Editing a minibinder against MoaE

The starting design is a 66-residue minibinder that lays two helices across the molybdenum cofactor biosynthesis protein MoaE. Every effect on binding described here, like every structure, is computed rather than measured.

Target sequence: METPSQTRYTVALGPEPLHAAALSERVRADDCGAVVTMAGVVRDTSDDGRSVTGMEYEAYREMALRELEAIAREALRRWPACNIAMAHRVGTLRVGEASVVVAVGAPHRAEAFDACEYCIDELKARVEVWKREHYADGGDPRWLENRAGHP

Starting binder sequence: MRSEAEEVTEFYSRIFKRLLAELKRAENSGDGDEERIREIIRIIKRLKRQFPRTMAAIEEEEEEEQ

Here is the predicted structure of the unmutated complex.
């Protein structure tokens, strides 16, 4: 059977601050020669050039967690020697705080990069997380899809 | 206790109402934020395509409130 064990991945969604180093350590193993970690952080500029003071993220928890788990299992079917951790934050974030962290441990760097890219690309395309940008000019906040305007 | 389907519908109802309110403001302002208007319409079309039963239930609920 090729179904990945839950011990090889973790997924999380919640209001607690994300710490990229902690997720990197979670995927580290003696048989993994590479760890790749991607952190998406709140920027002080929107894609249309407005100054951003903060970001609010919302998701329906159970649906988002199921999709995160599906993505992790798909990645482990393609790269079965990896360890994967994915976490997305919800609630109100300040500029500079991480909204999403994906960490992958793998035997070699090529697998680590490939699996990490797969996970973040699929997360942005499939996980129903919504964000609301807050602006310095006091204008009305805007609701955005998680993938809106970001490559 | 609510079912998961009812909770998901409630979640997307909040998102839909917020998007619709923003769309109405953008259309009424007359400033021609046409890119944002097109973006909101695209988002609504995606939600209807991906969650057709959920969005139909939300639209029925909106009609009953009027």
């Amino acid at each position: 059977m090729e179904t990945p064990s839950q011990t090889r991945y973790t997924v999380a969604l919640g209001p607690e601050p994300l710490h990229a180093a902690a997720l990197s350590e979670r995927v580290r193993a003696d048989d993994c020669g590479a760890v790749v970690t991607m952190a998406g952080v709140v920027r002080d500029t929107s894609d249309d050039g407005r100054s951003v003071t903060g970001m609010e993220y919302e998701a329906y928890r159970e649906m988002a967690l199921r999709e995160l788990e599906a993505i992790a299992r798909e990645a482990l079917r393609r790269w079965p020697a990896c360890n994967i951790a994915m976490a997305h934050r919800v609630g109100t974030l300040r500029v500079g705080e991480a909204s999403v962290v994906v960490a992958v441990g793998a035997p070699h760097r090529a697998e680590a990069f490939d699996a990490c890219e797969y996970c973040i690309d699929e997360l942005k395309a499939r996980v129903e997380v919504w964000k609301r940008e807050h602006y310095a000019d006091g204008g009305d906040p805007r609701w955005l899809e998680n993938r809106a305007g970001h490559p | 206790m609510r079912s998961e389907a009812e909770e998901v519908t409630e979640f997307y109802s909040r998102i839909f109402k917020r998007l619709l309110a923003e769309l109405k403001r953008a259309e009424n302002s007359g400033d021609g934020d046409e890119e944002r208007i097109r973006e909101i319409i695209r988002i609504i079309k995606r939600l209807k395509r991906q969650f057709p039963r959920t969005m139909a239930a939300i639209e029925e609920e909106e009609e009953e409130e009027q």

From the binder's first helix, Glu4, Glu7, Val8 and Phe11 gather around target Tyr60. Binder Phe11, Tyr12 and Ile15 also meet the strand residue Trp130 of the target, as do Ile43 and Leu47 from the second helix. Charged binder residues line a target loop running from Asp140 to Arg147. Each trial alters the running best, initially this design, and is compared with it.

Trial 1 combines Val8Ala, Arg46Gln and Gln50Phe, and predicted affinity falls. Binder Val8 lay against target Tyr60, Arg46 formed salt bridges with target Glu128 and Glu145, and Gln50 grazed Glu128. The variant cannot be placed reliably, so its new contacts are unknown and no single edit can be blamed.

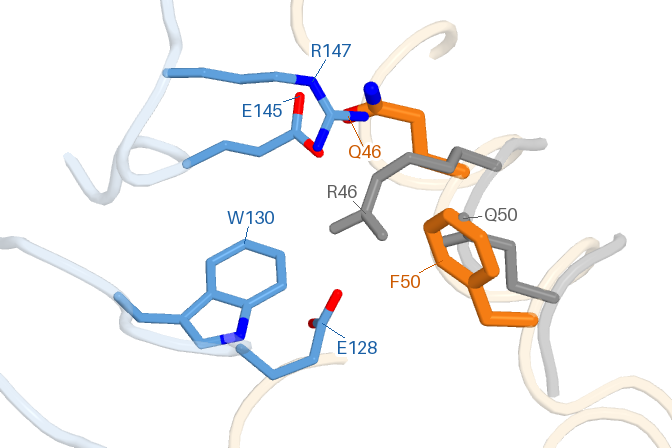
Arg46Gln and Gln50Phe on the earlier pose near target Glu128, Trp130 and Glu145, with old side chains gray, new ones orange and target residues blue. Each close-up shows one of several predicted models, with close polar atoms joined by dashes; only those that persist from model to model count as bonds in the text.

Trial 2 makes Ile15Met, Arg36His and Ala57Val, lowering predicted affinity. Binder Ile15 touched target Trp130, while Arg36 lay along target Arg142 and hydrogen-bonded to the backbone of Trp143. Binder Ala57 had no steady partner. Histidine may be too short for that backbone bond, though the variant's position is uncertain.

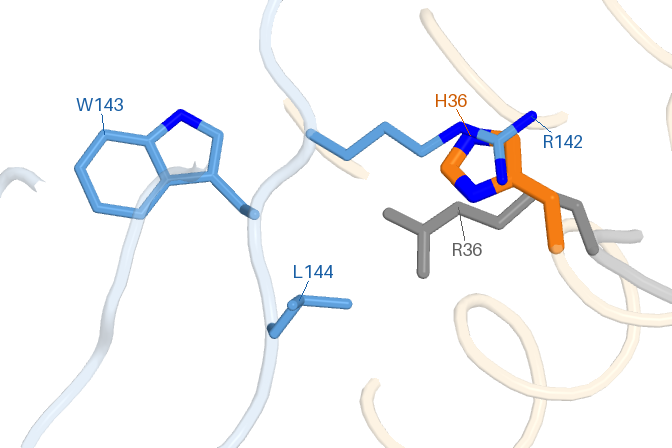
Arg36His on the earlier pose, beside target Arg142, Trp143 and Leu144.

With Ile40Leu alone in trial 3, predicted affinity falls, and no dependable pose emerges. This second-helix residue had no lasting contact with the target, so contacts do not explain the loss. The change in branching might disturb the binder's own packing.

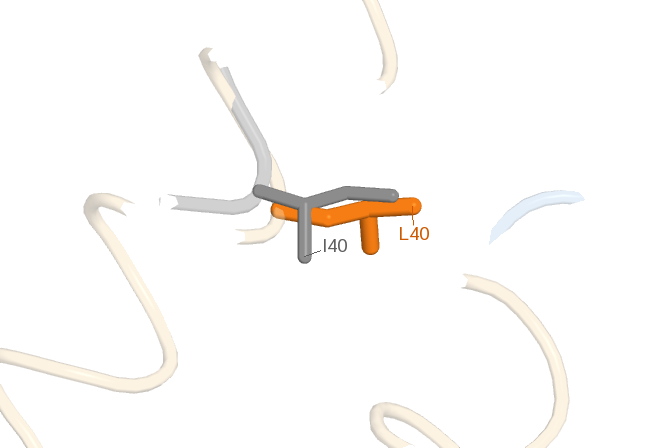
Ile40Leu, with no target residue near enough to draw.

Trial 4 brings Phe11Gln, Tyr12Glu and Phe51Tyr, and predicted affinity drops. Binder Phe11 rested on target Glu58, Ala59, Tyr60 and Trp130. Tyr12 touched target Met63 and Trp130 and hydrogen-bonded to Glu128, which binder Phe51 also met. The new arrangement is unresolved, but replacing aromatic rings with polar groups, including an acid near Glu128, plausibly costs both burial and electrostatic fit.

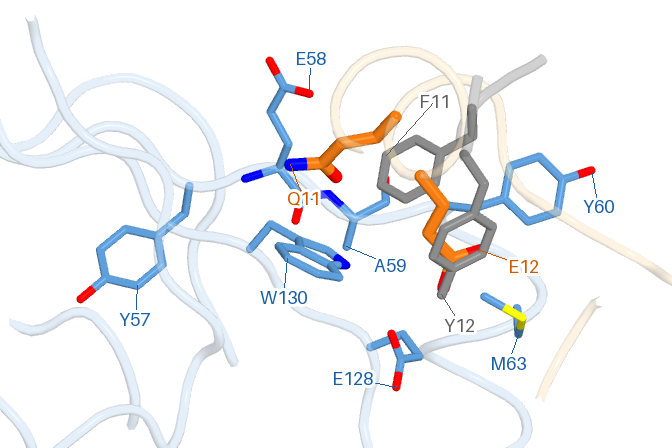
Phe11Gln and Tyr12Glu on the earlier pose, with target residues including Tyr60, Met63, Glu128 and Trp130.

Glu7Pro, Ile43Val and Arg46His make up trial 5, where predicted affinity declines without a trustworthy pose. Binder Glu7 hydrogen-bonded to target Tyr60, Ile43 touched target Trp130 and Glu145, and Arg46 paired with nearby acids. Proline tends to disrupt helices and valine offers less surface, but these effects cannot be separated.

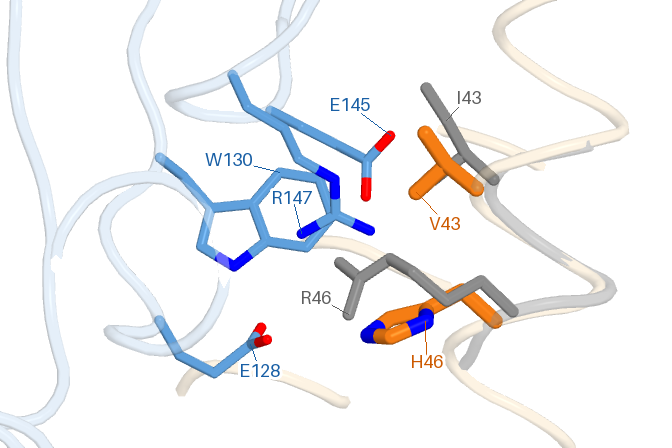
Arg46His and Ile43Val on the earlier pose, near target Glu128, Trp130, Glu145 and Arg147.

Trial 6 tests Ile15Met by itself, and predicted affinity is essentially unchanged. The longer side chain keeps target Trp130 and also reaches Glu58 and Trp143, while binder Arg18 no longer sits close to target Arg132. Extra contacts evidently need not bring a gain, and the running best keeps isoleucine.

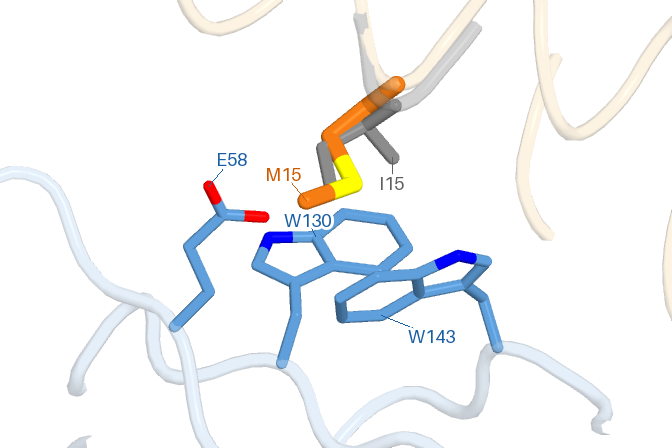
Ile15Met among target Glu58, Trp130 and Trp143.

In trial 7, Arg18Leu, Arg25Gln and Glu39Leu reduce predicted affinity. Binder Arg18 and Arg25 formed salt bridges with target Glu58 and Asp140 respectively, and Glu39 only brushed target Leu144. Neutral replacements cannot keep those bridges, which may matter, but the variant's placement is too doubtful to tell.

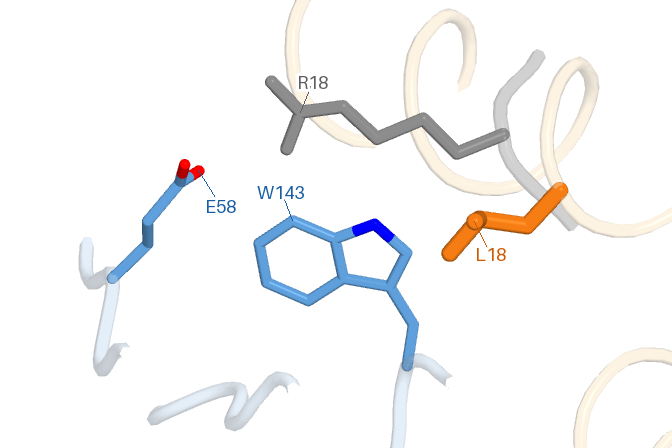
Arg18Leu on the earlier pose, beside target Glu58 and Trp143.

Trial 8 introduces Glu4Met, Ile15Leu and Glu39Phe, and predicted affinity falls. Binder Glu4 touched target Tyr60 and paired with Arg66, a bridge methionine cannot make. Binder Ile15 met target Trp130, and Glu39 lay at the edge of the target loop. With no reliable pose, it is unclear whether the new hydrophobic groups find partners.

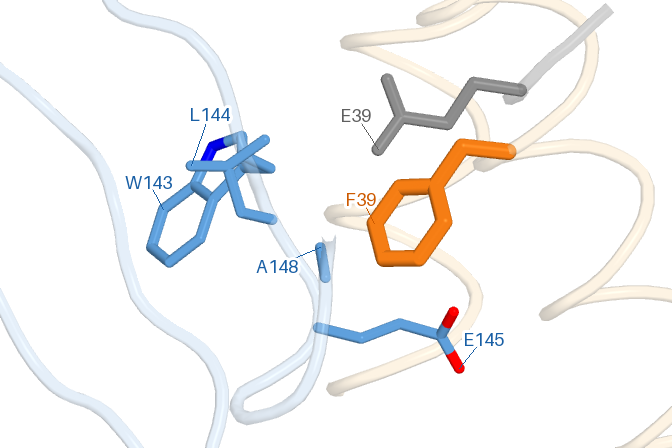
Glu39Phe on the earlier pose, near target Trp143, Leu144 and Glu145.

Trial 9 joins Arg18Ser, Arg46Gln and Gln50Phe, and predicted affinity rises. Binder Ser18 gives up the bridge to target Glu58 but hydrogen-bonds to Arg132 and Trp143, removing a positive charge beside Arg132. Binder Gln46 trades its salt bridges for contact with target Trp130 and a bond to the Asn146 backbone, while Phe50 covers target Glu128 and Trp130.

Binder Ile15 and Leu19 now reach target Trp143, although Tyr12 loses its hydrogen bond to target Glu128 and Glu22 its bridge to target Arg142. Better coverage of the tryptophans seems to outweigh those losses. All three edits enter the running best.

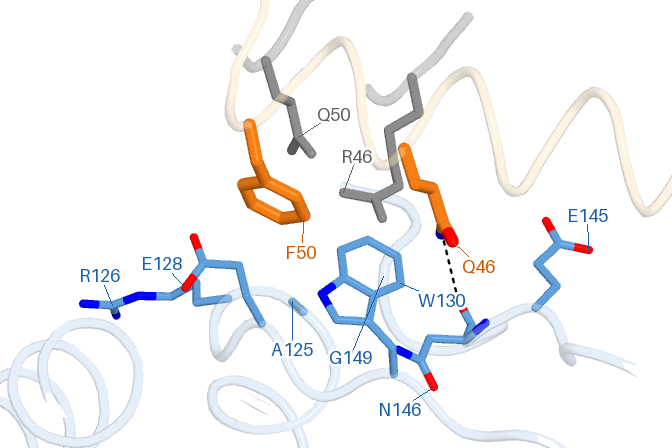
Arg46Gln and Gln50Phe, with target residues including Glu128, Trp130, Glu145 and Asn146.

Under Leu19Gln, Glu22Gln and Phe50Met in trial 10, predicted affinity falls sharply. Binder Leu19 and Glu22 both lay against target Trp143, with Glu22 also touching Arg142 and bonding to the loop backbone. Binder Phe50 covered target Trp130. No pose is convincing, but weakening the cover on both tryptophans is a reasonable suspect.

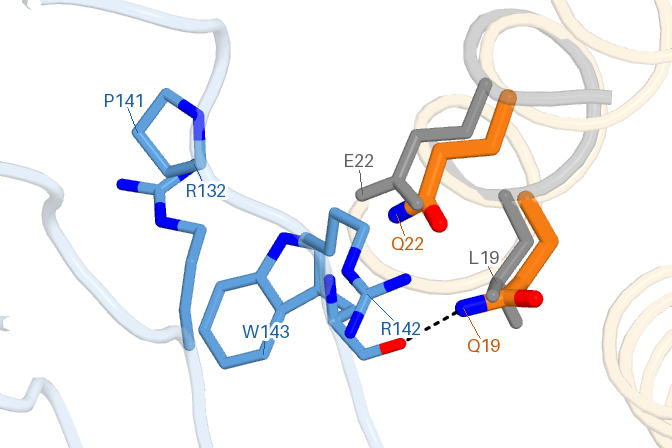
Glu22Gln and Leu19Gln near target Arg132, Pro141, Arg142 and Trp143.

Trial 11 makes only Ile15Val, and predicted affinity plunges. Binder Ile15 spanned target Trp130 and Trp143, and the variant has no secure placement. Since the longer methionine was tolerated earlier, valine probably lacks the reach this position needs.

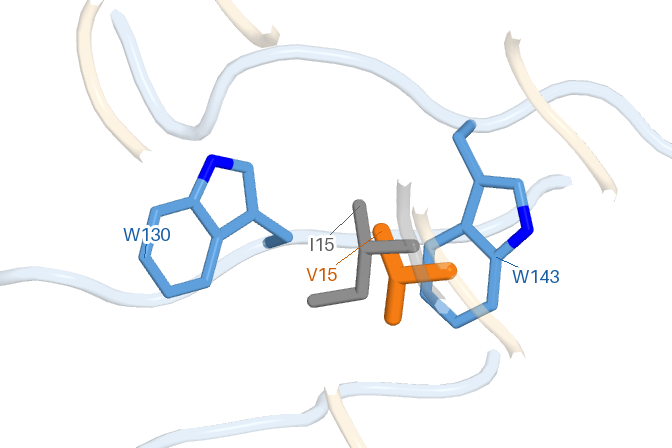
Ile15Val beside target Trp130 and Trp143.

Trial 12 makes only Val8Ala, and predicted affinity rises. Binder Val8 touched target Tyr60 and Met63, whereas alanine touches just Tyr60. Binder Thr54 now meets both, and Tyr12 regains its bond to target Glu128, while Glu4 and Glu7 slip off the Tyr60 ring. A smaller side chain apparently lets the helices settle differently, and Ala8 is carried forward.

This design differs from the trial 1 variant only by Arg18Ser. Serine there therefore matters in this background, and an edit from a losing combination can still be useful.

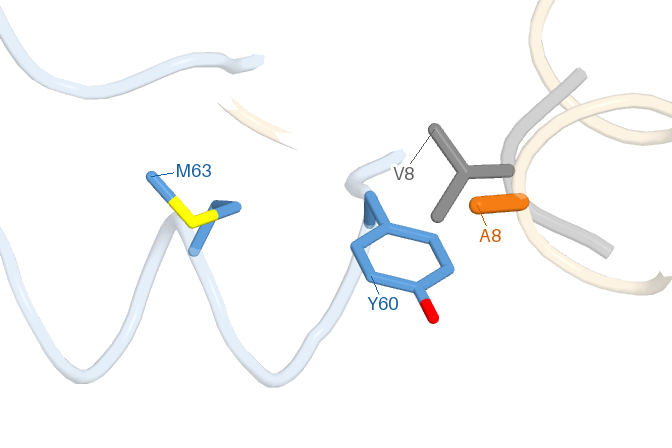
Val8Ala next to target Tyr60 and Met63.

Ala8Trp follows in trial 13, with a steep fall in predicted affinity. Alanine sat against target Tyr60, and the tryptophan variant cannot be positioned with confidence. Taken with the valine result, this suggests there is little room here.

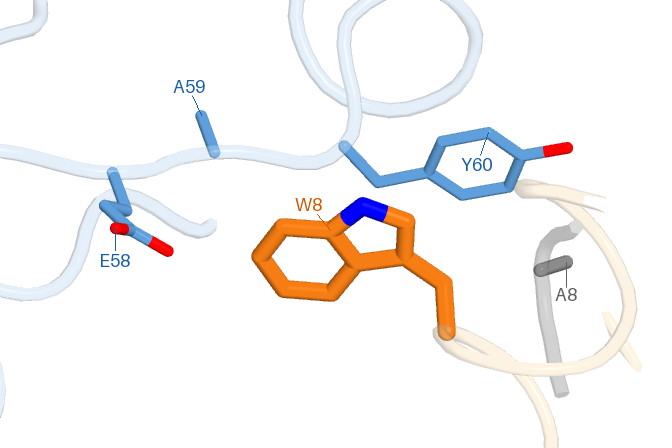
Ala8Trp near target Glu58, Ala59 and Tyr60.

Trial 14 combines Phe11Trp, Arg53Val and Glu61Asp, and predicted affinity goes down. Binder Trp11 keeps the same target partners, but Ile15 loses target Trp130. Binder Val53 forfeits a salt bridge to target Glu67 and only skims Met63, while Asp61 retains the bridge to target Arg66. Binder Gln46 bonds to the target Asn146 backbone, yet the larger ring or the lost bridge may cost more.

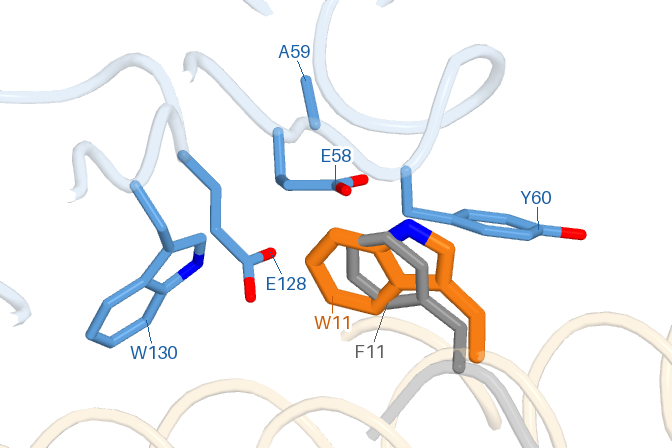
Phe11Trp with target Glu58, Ala59, Tyr60, Glu128 and Trp130.

Predicted affinity falls in trial 15, which makes Thr54Ser, Ile58Asp and Glu61Gly. Binder Thr54 rested on target Tyr60 and Met63, Ile58 grazed Tyr60, and Glu61 paired with target Arg66. None of the replacements holds a steady contact, and binder Ala57 also leaves Met63. Although binder Tyr12 gains target Trp130, the end of the second helix appears to lose its grip.

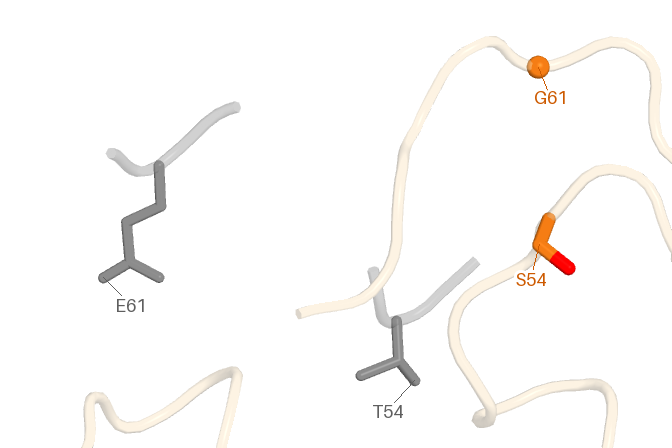
Thr54Ser and Glu61Gly, with the old binder laid onto the new pose and no target residue near enough to draw.

Trial 16 applies Tyr12His, Phe50Tyr and Ala57Arg, and predicted affinity falls a long way. Binder Tyr12 hydrogen-bonded to target Glu128, Phe50 lay over Glu128 and Trp130, and Ala57 touched target Met63. A shorter donor, an added hydroxyl or a bulky charge could each interfere, and the uncertain pose cannot distinguish them.

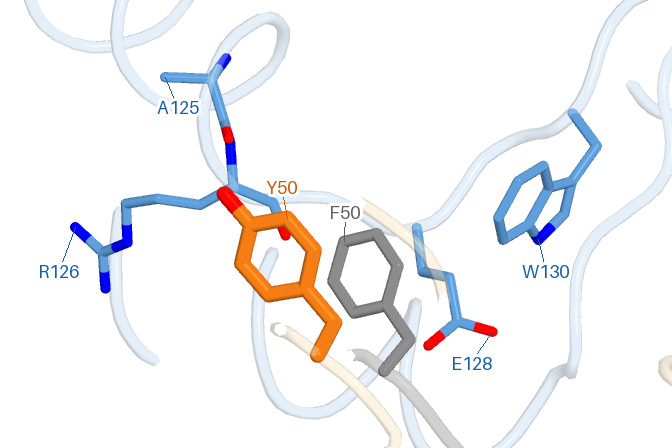
Phe50Tyr on the earlier pose, near target Ala125, Arg126, Glu128 and Trp130.

Arg36His stands alone in trial 17, and predicted affinity drops heavily, leaving no credible pose. Despite their like charges, binder Arg36 lay along target Arg142 while bonding to the Trp143 backbone. Its length and hydrogen bonding seem worth more than the repulsion costs. This edit may also have contributed to the loss in trial 2.

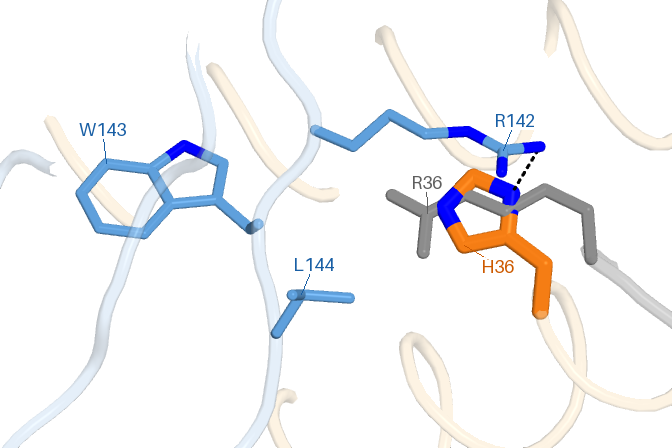
Arg36His beside target Arg142, Trp143 and Leu144.

Trial 18 brings Glu7Arg, Glu39Ser and Ile43Leu, and predicted affinity rises. Binder Glu7 hardly reached target Tyr60, whereas Arg7 forms a salt bridge with target Glu62. Binder Ser39 replaces an acid close to target Glu145 with a hydrogen bond to it. Binder Leu43 lets go of target Trp130 but keeps Trp143, Leu144 and Glu145, and Glu22 gains a bond to Trp143. Better charge matching is a plausible cause, though no edit is isolated. All three are kept.

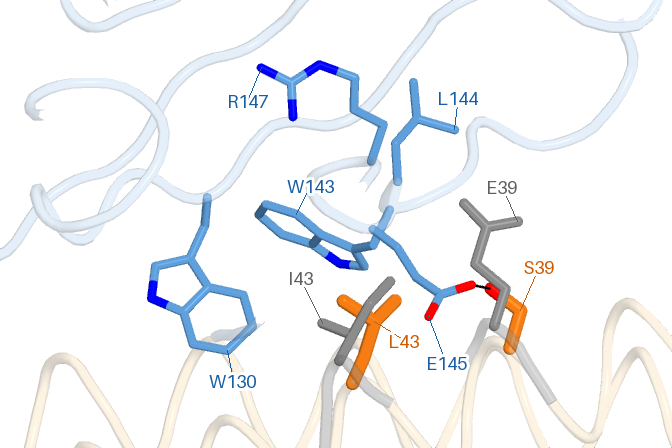
Ile43Leu and Glu39Ser near target Trp130, Trp143, Leu144, Glu145 and Arg147.

The best design overall carries Glu7Arg, Val8Ala, Arg18Ser, Glu39Ser, Ile43Leu, Arg46Gln and Gln50Phe. Its predicted affinity is far above that of the start, and its interface is modelled with confidence.

Final binder sequence: MRSEAERATEFYSRIFKSLLAELKRAENSGDGDEERIRSIIRLIKQLKRFFPRTMAAIEEEEEEEQ

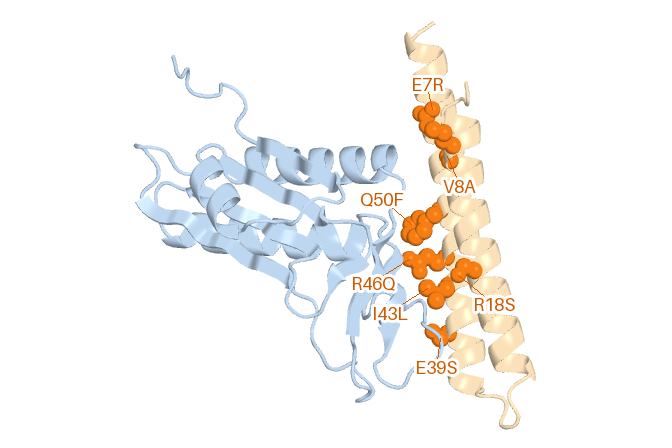
The final complex, with the target pale blue, the binder pale orange and side chains that differ from the start as orange spheres.

For this target, the predictions favor close cover of Trp130 and Trp143. Binder position 15 spans them and needs a hydrophobic side chain with the reach of isoleucine or methionine. Binder Phe11, Gln46, Leu47 and Phe50 surround Trp130, while Leu19, Glu22 and Leu43 meet Trp143, although their individual contributions are untested. At target Tyr60, the preference is for a small residue at binder position 8, with Phe11 and Thr54 alongside.

Around this core, the predictions favor polar groups matched to their neighbors: serine at binder position 18 facing target Arg132, serine at 39 facing Glu145, arginine at 7 facing Glu62, and an acid at 61 facing Arg66. Binder Arg36 is worth keeping for the target loop backbone, even beside another arginine. The clearest things to avoid are bulk at position 8, a shortened side chain at 15, histidine at 36, and the assumption that a residue away from the interface, such as Ile40, is free to change.